We began with a nanobody of 126 residues and its target, a bacterial PemK family protein. The nanobody had no settled way of sitting on that target, so none of its contacts could be trusted. All the structures and outcomes that follow were predicted by computation, and none was checked by experiment.

The target sequence was: MIPLTLSRGDVVLTRFPFTDLMGSSLRPAVVVSQGQVGQDIVLVAVSSVVRGSLVPTDYSIDITHPEFALTGLRVTSVLRMHKLAAVERSVVVRRLGRLGPRLQAEVDRLLCAVLGL

The starting nanobody was: QVQLVESGGGLVQAGGSLRLSCAVSGRTSEVNAAGWFRQAPGKEREFVATIIWRDGFTLYADSVKGRFTISRDTAKNMVFLQMNSLKIEDTALYYCAVKVTKGYDGLERESDYDYWGQGTQVTVSS

Modelled complex:
Amino acid sequence: MIPLTLSRGDVVLTRFPFTDLMGSSLRPAVVVSQGQVGQDIVLVAVSSVVRGSLVPTDYSIDITHPEFALTGLRVTSVLRMHKLAAVERSVVVRRLGRLGPRLQAEVDRLLCAVLGL
Amino acid sequence: QVQLVESGGGLVQAGGSLRLSCAVSGRTSEVNAAGWFRQAPGKEREFVATIIWRDGFTLYADSVKGRFTISRDTAKNMVFLQMNSLKIEDTALYYCAVKVTKGYDGLERESDYDYWGQGTQVTVSS
């Protein structure tokens, strides 16, 4: 099997670790790291379940967004910018799609905000 | 408004095989994923396998990977679980379940499945 080629902005389905590190779940995520060398990528969690109020760095990708179809997501979903994880790229199960230019710009802005840059 | 009927359970010797079937009826256009869970006596119900209806993507629990195969027939609205190399530890009540919520979240989580069958017993003897 040829490994998946992943790049910044890819929307993927992957094992994503719980914040308590006691396990993982399969969920969508966005590749936010740059570079082709090495085994690791950095991901932002995507959730289709919205509970409570969004925090300032969350971004909701509404099903009506012009670029929604490019993502390969199937329902309105929230990018949780503060939920970052570094994983080996081999744990990615499949590519679902990718961010379009408008969504990529929002992710760039909100990642800077969450990291204080 | 989705109804599920399992069949194919029974008694089998360790190392043997069984094939479970699940007939899905009602509002079948709502089905996003269909899968199997199982419950052994005195234990919590656990995920076994699931399949995404539209594209055929499959996911298995580690304990059954390589031994069990899930499949579906979209024309007949059937879900199947082929169970090979059965172990005594596979003894359980097996439930068919359907998830209508779209997306890839919660495929392994029983609380995200909306409709359930009554279960079919699989008993593996030594």

Residues were numbered sequentially along each chain, without an antibody numbering scheme. Every mutation was in the binder, and every variant was built on and compared with the best design so far, the incumbent.

The first variant paired R54K in CDR2 with E108V in CDR3, at positions with no known partners on the target. Grafting them onto the incumbent loosened its predicted grip. No reliable pose emerged to explain why. Lysine kept a positive charge while valine removed a negative one, but their effects could not be separated.

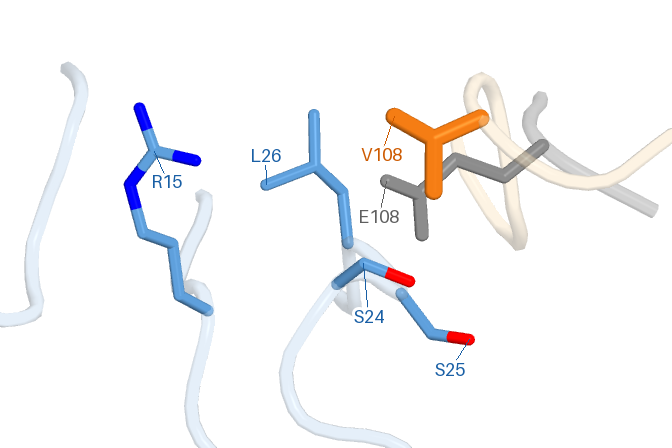
E108V with target Arg15, Ser24, Ser25 and Leu26, the old side chain in gray, the new one in orange and the target residues in blue. In every panel, a dashed line is a polar contact in that particular model; the discussion ignores those that don't recur across predictions.

Next came F57D in CDR2 and G103E in CDR3, replacing an aromatic ring and a flexible glycine, neither with an assigned contact. The short version: likely worse binding. The binder's placement stayed uncertain, so the two added acids were only possible culprits, as was the loss of the ring.

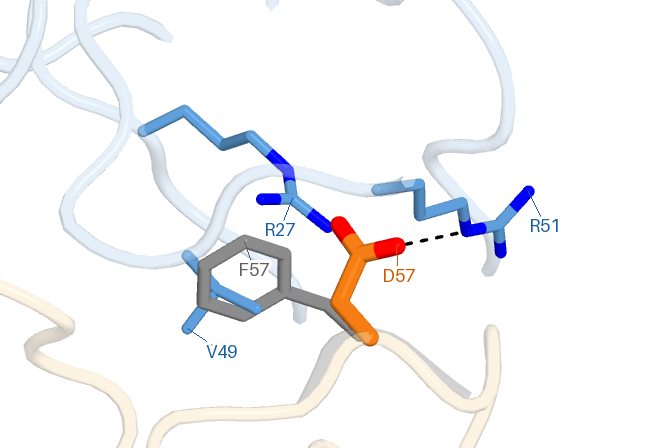
F57D with target Arg27, Val49 and Arg51, the old binder laid onto the new pose.

D112E lengthened an acidic CDR3 side chain, of unknown partner, by one methylene group. Once it was in place, the binder was expected to hold the target more loosely. The charge was unchanged, and there was no dependable structure to show why the extra reach mattered.

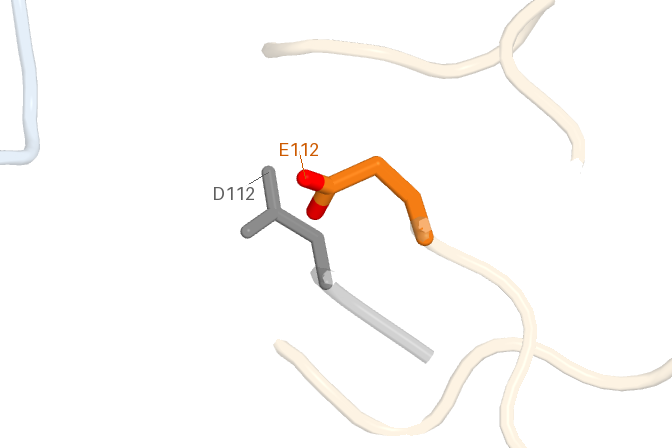
D112E, with no target residue near enough to draw.

The following variant combined R54K, F57G and E108K, again with no established contacts to start from. Compared with the incumbent, it was predicted to reduce affinity. It stripped a ring from CDR2 and reversed a charge in CDR3, but its pose was too uncertain to implicate either change.

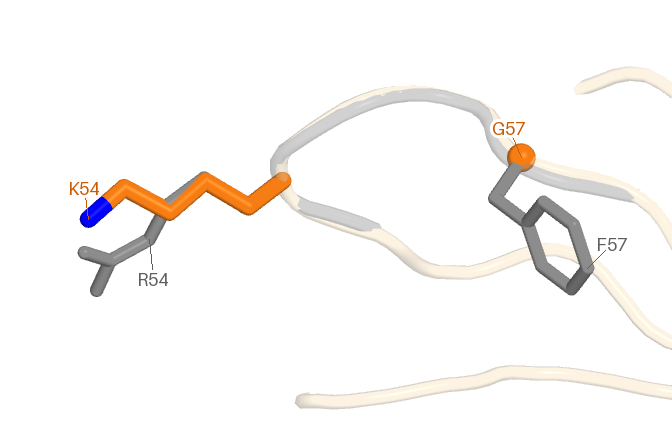
F57G and R54K, the old binder laid onto the new pose, with no target residue near enough to draw.

E108W then exchanged Glu108, whose surroundings were unresolved, for a bulky tryptophan. In the model, this seemed unfavorable to binding. No trustworthy contacts appeared. Since the mutation came alone, it suggested that a large aromatic group was a poor substitute for the acid in this background.

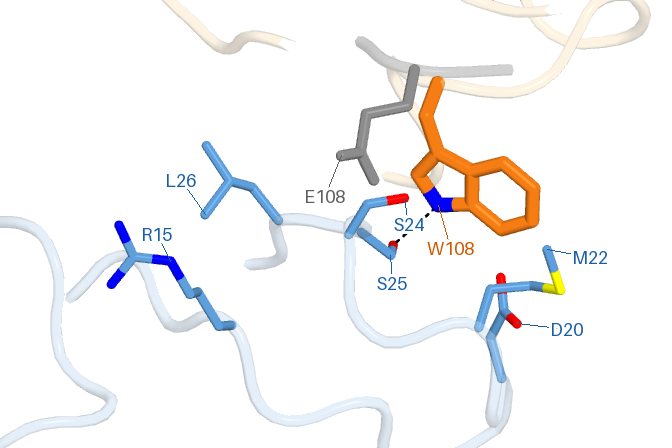
E108W with target Arg15, Asp20, Met22, Ser24, Ser25 and Leu26.

I52Y in CDR2 arrived with Y104R and E108D in CDR3, and none of the old residues had a defined partner. Putting them into the incumbent weakened its computed hold. The variant added a ring to one loop, traded a ring for a positive charge in the other and shortened an acid, with no clear pose to tell these effects apart.

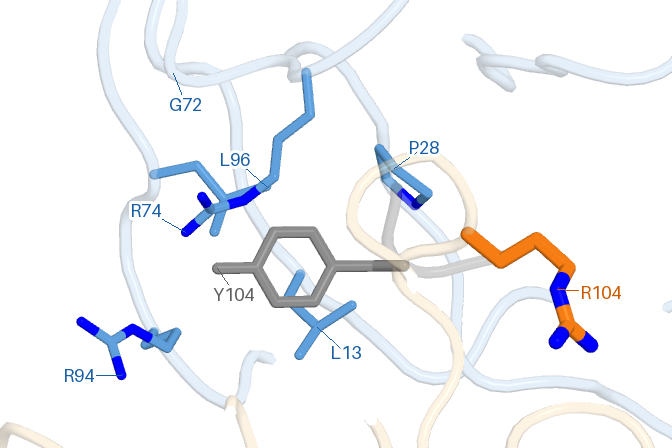
Y104R with target Leu13, Pro28, Gly72, Arg74, Arg94 and Leu96.

I52V, D55T and D105E trimmed a hydrophobic side chain, neutralized one aspartate and lengthened another, all at sites with undetermined contacts. In brief, binding was predicted to be worse. The nanobody still had no definite position, and the cause remained open.

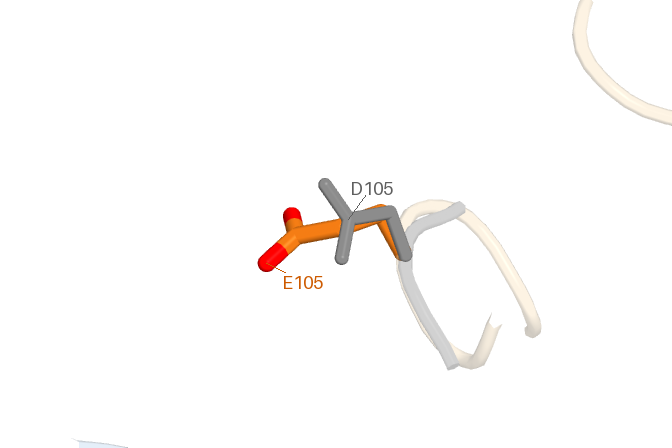
D105E, the old binder laid onto the new pose, with no target residue near enough to draw.

D55P, F57K and Y104T replaced an acid and two aromatic residues whose partners were unknown. With these mutations, the modelled binder bound more loosely. Its placement was again unreliable. Proline restricts a backbone, and losing rings removes packing surface, so either might have contributed.

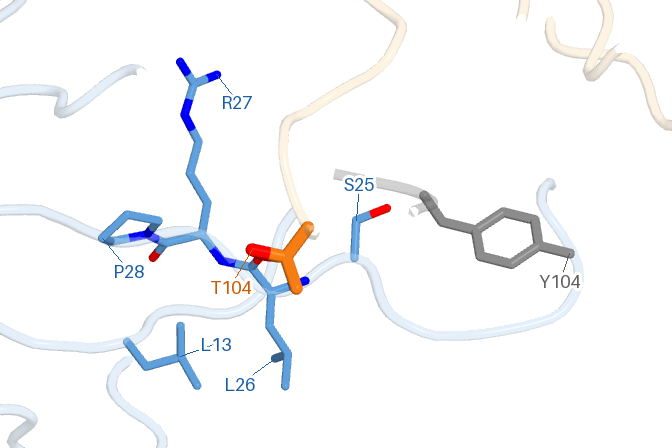
Y104T with target Leu13, Ser25, Leu26, Arg27 and Pro28, the old binder laid onto the new pose.

I52V returned alongside K102G and G106A, which put a glycine into one part of CDR3 and took one out of another. The old residues had no assignable contacts. Against the incumbent, this variant was predicted to leave affinity about the same. It too lacked a settled pose, and the starting design remained the incumbent.

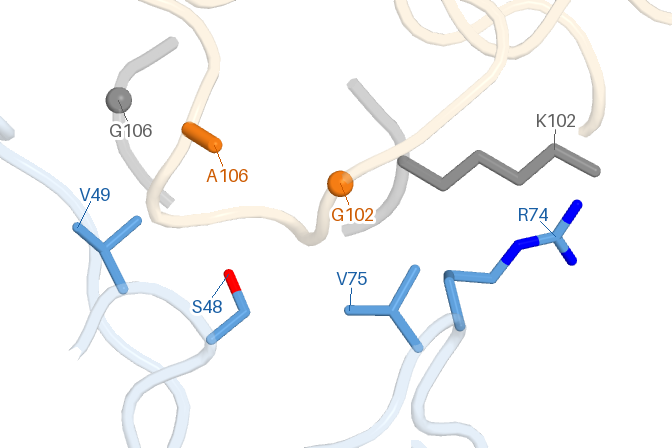
K102G and G106A with target Ser48, Val49, Arg74 and Val75.

R54S, E108D and D112E altered three charged residues, likewise without known partners. Together they seemed favorable to predicted binding, and this variant became the incumbent. Now there was a pose to read. Binder Ser54 hydrogen-bonded to target Arg74, binder Asp108 lay against target Leu26 and hydrogen-bonded to its backbone, and binder Glu112 formed a salt bridge with target Arg51.

Removing an arginine that would have faced a target arginine plausibly relieved repulsion. Still, no mutation could claim the credit: R54S was never tried alone, D112E alone had fared worse, and E108D had been part of a losing combination.

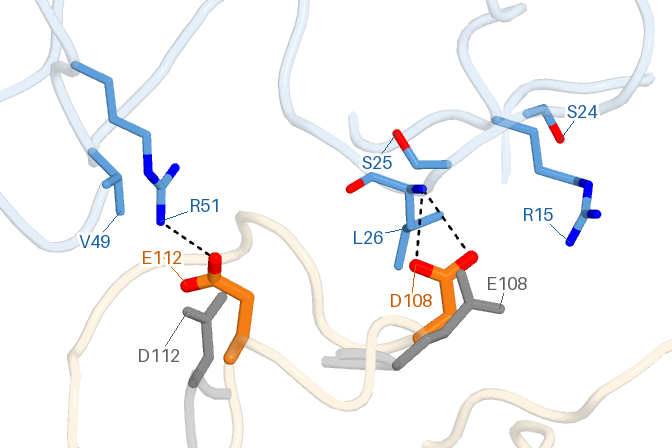
E108D and D112E with target Arg15, Ser24, Ser25, Leu26, Val49 and Arg51.

D55S and G106H came next. Binder Asp55 had formed a salt bridge with target Arg94, and binder Gly106 had shared a backbone-to-backbone hydrogen bond with target Leu26. Grafting the pair onto the incumbent greatly loosened its predicted grip, and the defined pose vanished. Serine could not supply the charge for the bridge, and histidine may have crowded a spot where the two backbones came close. Either could have accounted for the loss.

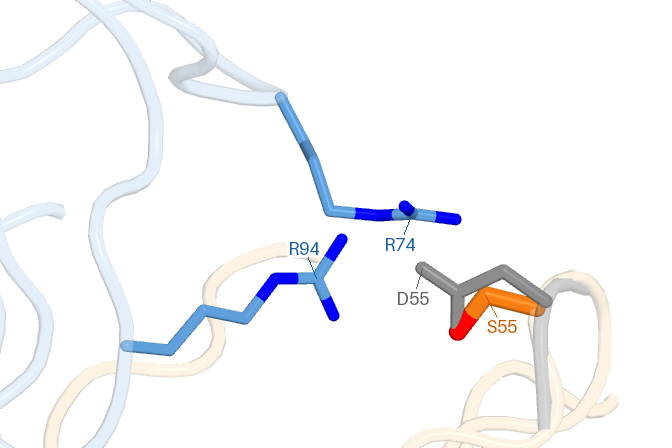
D55S with target Arg74 and Arg94, the variant laid onto the earlier design's pose.

L107I moved the branch point of a CDR3 side chain that had rested against target Leu26. The short version: likely no real change in modelled binding, so the leucine stayed. Ile107 met the same target residue, while binder Leu59 lost its contact with it. Apparently either hydrophobic shape could serve here.

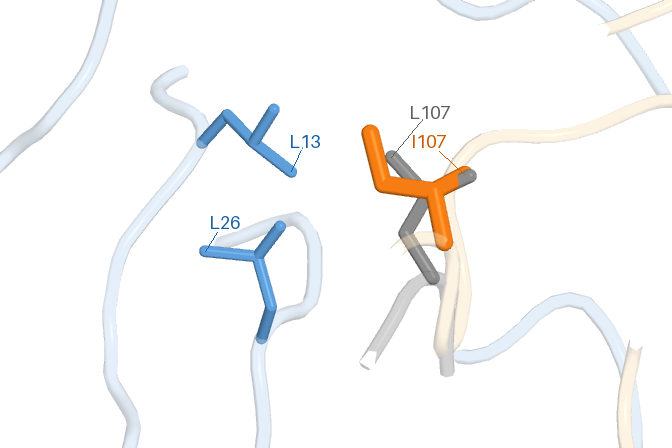
L107I with target Leu13 and Leu26.

G103Y placed a tyrosine in CDR3 where glycine had only grazed target Arg74 and Val75. Once it was introduced, the binder was predicted to bind far more tightly, and this became the incumbent. Tyr103 settled against target Ser48 and Val49, and binder Arg109 gained a hydrogen bond to the backbone of target Ser24. Here a single mutation earned the credit. The ring probably filled space beside a target loop that glycine had left empty, and replacing glycine may also have steadied CDR3.

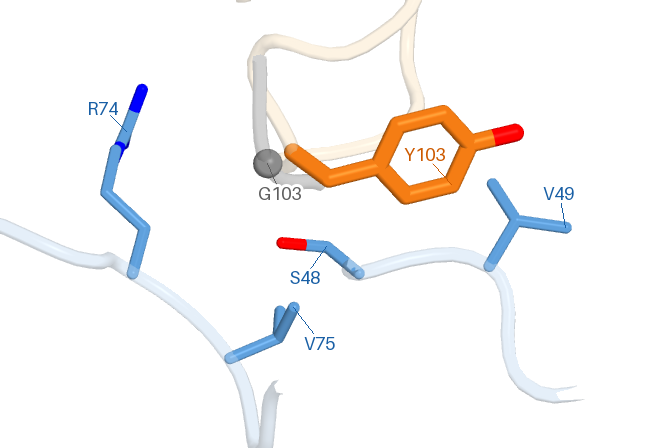
G103Y with target Ser48, Val49, Arg74 and Val75.

Next door, K102P replaced a lysine that had only brushed target Arg74 and Val75. Compared with the incumbent, it was predicted to roughly preserve affinity, and it was not kept. Pro102 leaned on target Val75. Contacts seen earlier reappeared, from binder Ser54 to target Arg74 and from binder Asp108 to target Leu26. Meanwhile binder Leu107 left target Leu26, and binder Arg109 lost its bond to target Ser24. The gains and losses may simply have cancelled.

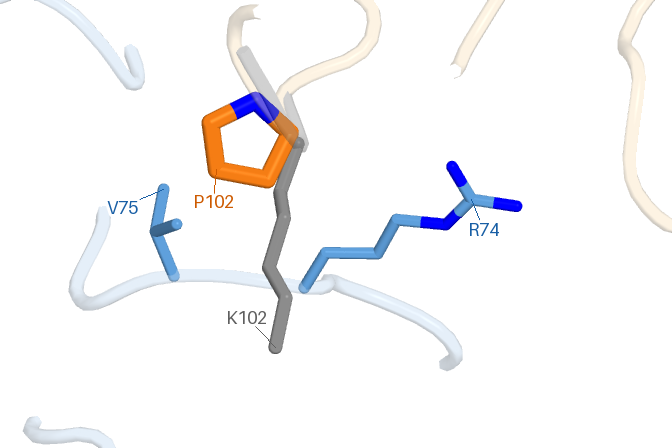
K102P with target Arg74 and Val75.

K102L, Y103V and D105T reworked the same stretch. Besides the lightly engaged Lys102, they removed the tyrosine lying on target Ser48 and Val49, and an aspartate that had touched target Ser48 and hydrogen-bonded to its backbone. The combination appeared strongly unfavorable to computed binding, and no credible pose survived. Valine probably could not cover the surface that the ring had, and threonine may have been a poor stand-in for the carboxylate, although the blame could not be divided among the three.

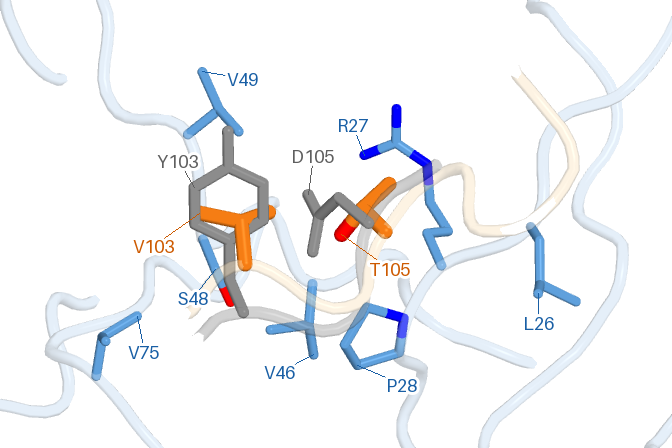
D105T and Y103V with target Leu26, Arg27, Pro28, Val46, Ser48, Val49 and Val75, the variant laid onto the earlier design's pose.

T101K and E110P changed two CDR3 residues that had made no lasting contact with the target. Adding them to the incumbent improved its predicted grip, and both were carried forward. Neither new residue engaged the target steadily either. Elsewhere, binder Ser54 and Tyr104 gained hydrogen bonds to target Arg74, and binder Asp108 gained one to the backbone of target Leu26, while binder Leu107 lost its packing there. The benefit therefore looked indirect. Proline may have helped to shape the loop, but its effect was not separated from that of the lysine.

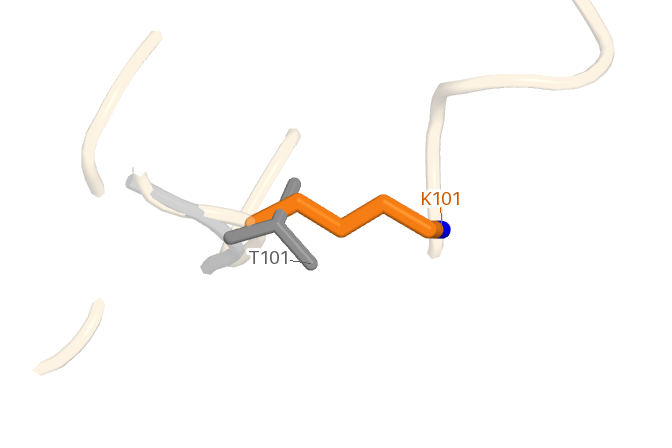
T101K, with no target residue near enough to draw.

L59I and D108V followed. In CDR2, Leu59 had nestled against target Leu13 and Val93, while in CDR3, Asp108 had lain along target Ser25 and Leu26, hydrogen-bonding to the latter's backbone. In short, predicted binding was much worse. Ile59 shifted to target Leu26, and Val108 kept the packing without the hydrogen bond. Binder Ser54 also lost its bond to target Arg74, binder Asp62 its salt bridge with target Arg15, and binder Tyr104 its contact with target Pro28. The missing carboxylate, the altered branching at position 59, or both may have nudged the whole interface out of place.

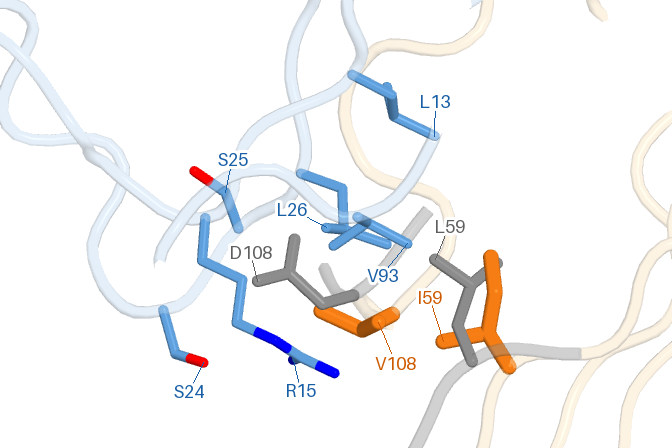
D108V and L59I with target Leu13, Arg15, Ser24, Ser25, Leu26 and Val93.

F57S, G106M and R109W involved both loops. Binder Phe57 had covered target Val93 and Arg94, binder Gly106 had made its backbone bond with target Leu26, and binder Arg109 had rested on target Ser25. Once these mutations were made, the binder was expected to bind far more loosely, and it could no longer be placed reliably. Losing the ring or adding a bulky tryptophan could each have hurt. Methionine at position 106, like histidine before it, may also have been too large. The smaller alanine had appeared there in a neutral variant, though one without a defined pose.

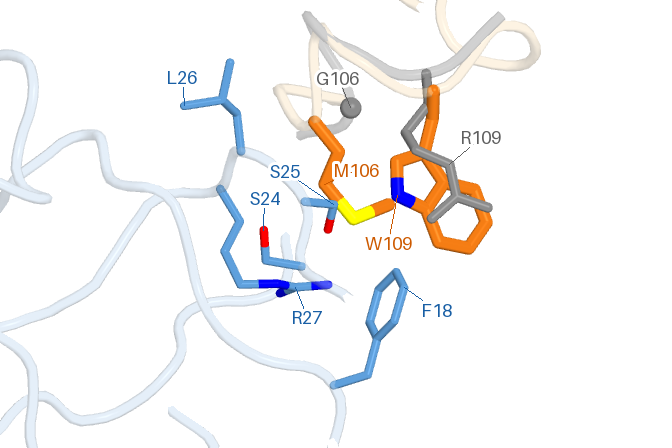
R109W and G106M with target Phe18, Ser24, Ser25, Leu26 and Arg27, the variant laid onto the earlier design's pose.

The best design overall thus carried R54S, T101K, G103Y, E108D, E110P and D112E. It was predicted to bind far better than the start, and its interface was modelled with confidence.

Its sequence was: QVQLVESGGGLVQAGGSLRLSCAVSGRTSEVNAAGWFRQAPGKEREFVATIIWSDGFTLYADSVKGRFTISRDTAKNMVFLQMNSLKIEDTALYYCAVKVKKYYDGLDRPSEYDYWGQGTQVTVSS

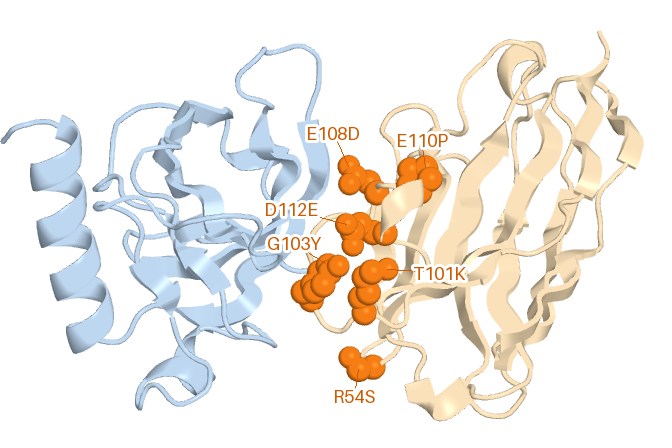
The whole final complex, with the target in pale blue, the binder in pale orange and the side chains that differ from the start as orange spheres.

So what did this target want from a binder? It offered arginines set around small hydrophobic patches, and the predictions favored meeting those arginines with acids and neutral polar groups. Binder Asp55, framework Asp62 and Asp105 paired with target Arg94, Arg15 and Arg27, respectively, with Asp105 also hydrogen-bonding to target Ser48. Target Arg74 was met by binder Ser54, Tyr104 and the backbone of Lys102.

For packing, the predictions most clearly favored tyrosine at binder position 103, against target Ser48 and Val49. The best design also kept Tyr104 on target Leu13, Pro28, Arg74 and Leu96, Phe57 on target Val93 and Arg94, and Leu59 on target Leu13 and Val93. Along the target strand bearing Ser25 and Leu26, it used a glycine at 106 and an aspartate at 108 to bond to the backbone, with Arg109 alongside. Positions 102 and 107 each tolerated a substitution, while Lys101 and Pro110 together seemed to help indirectly.

The warnings were less certain, because they came mostly from combined mutations. Within that limit, the predictions favored avoiding bulk at binder position 106, keeping leucine at 59, and giving up neither the acids at 55, 105 and 108 nor the aromatic rings at 57, 103 and 104.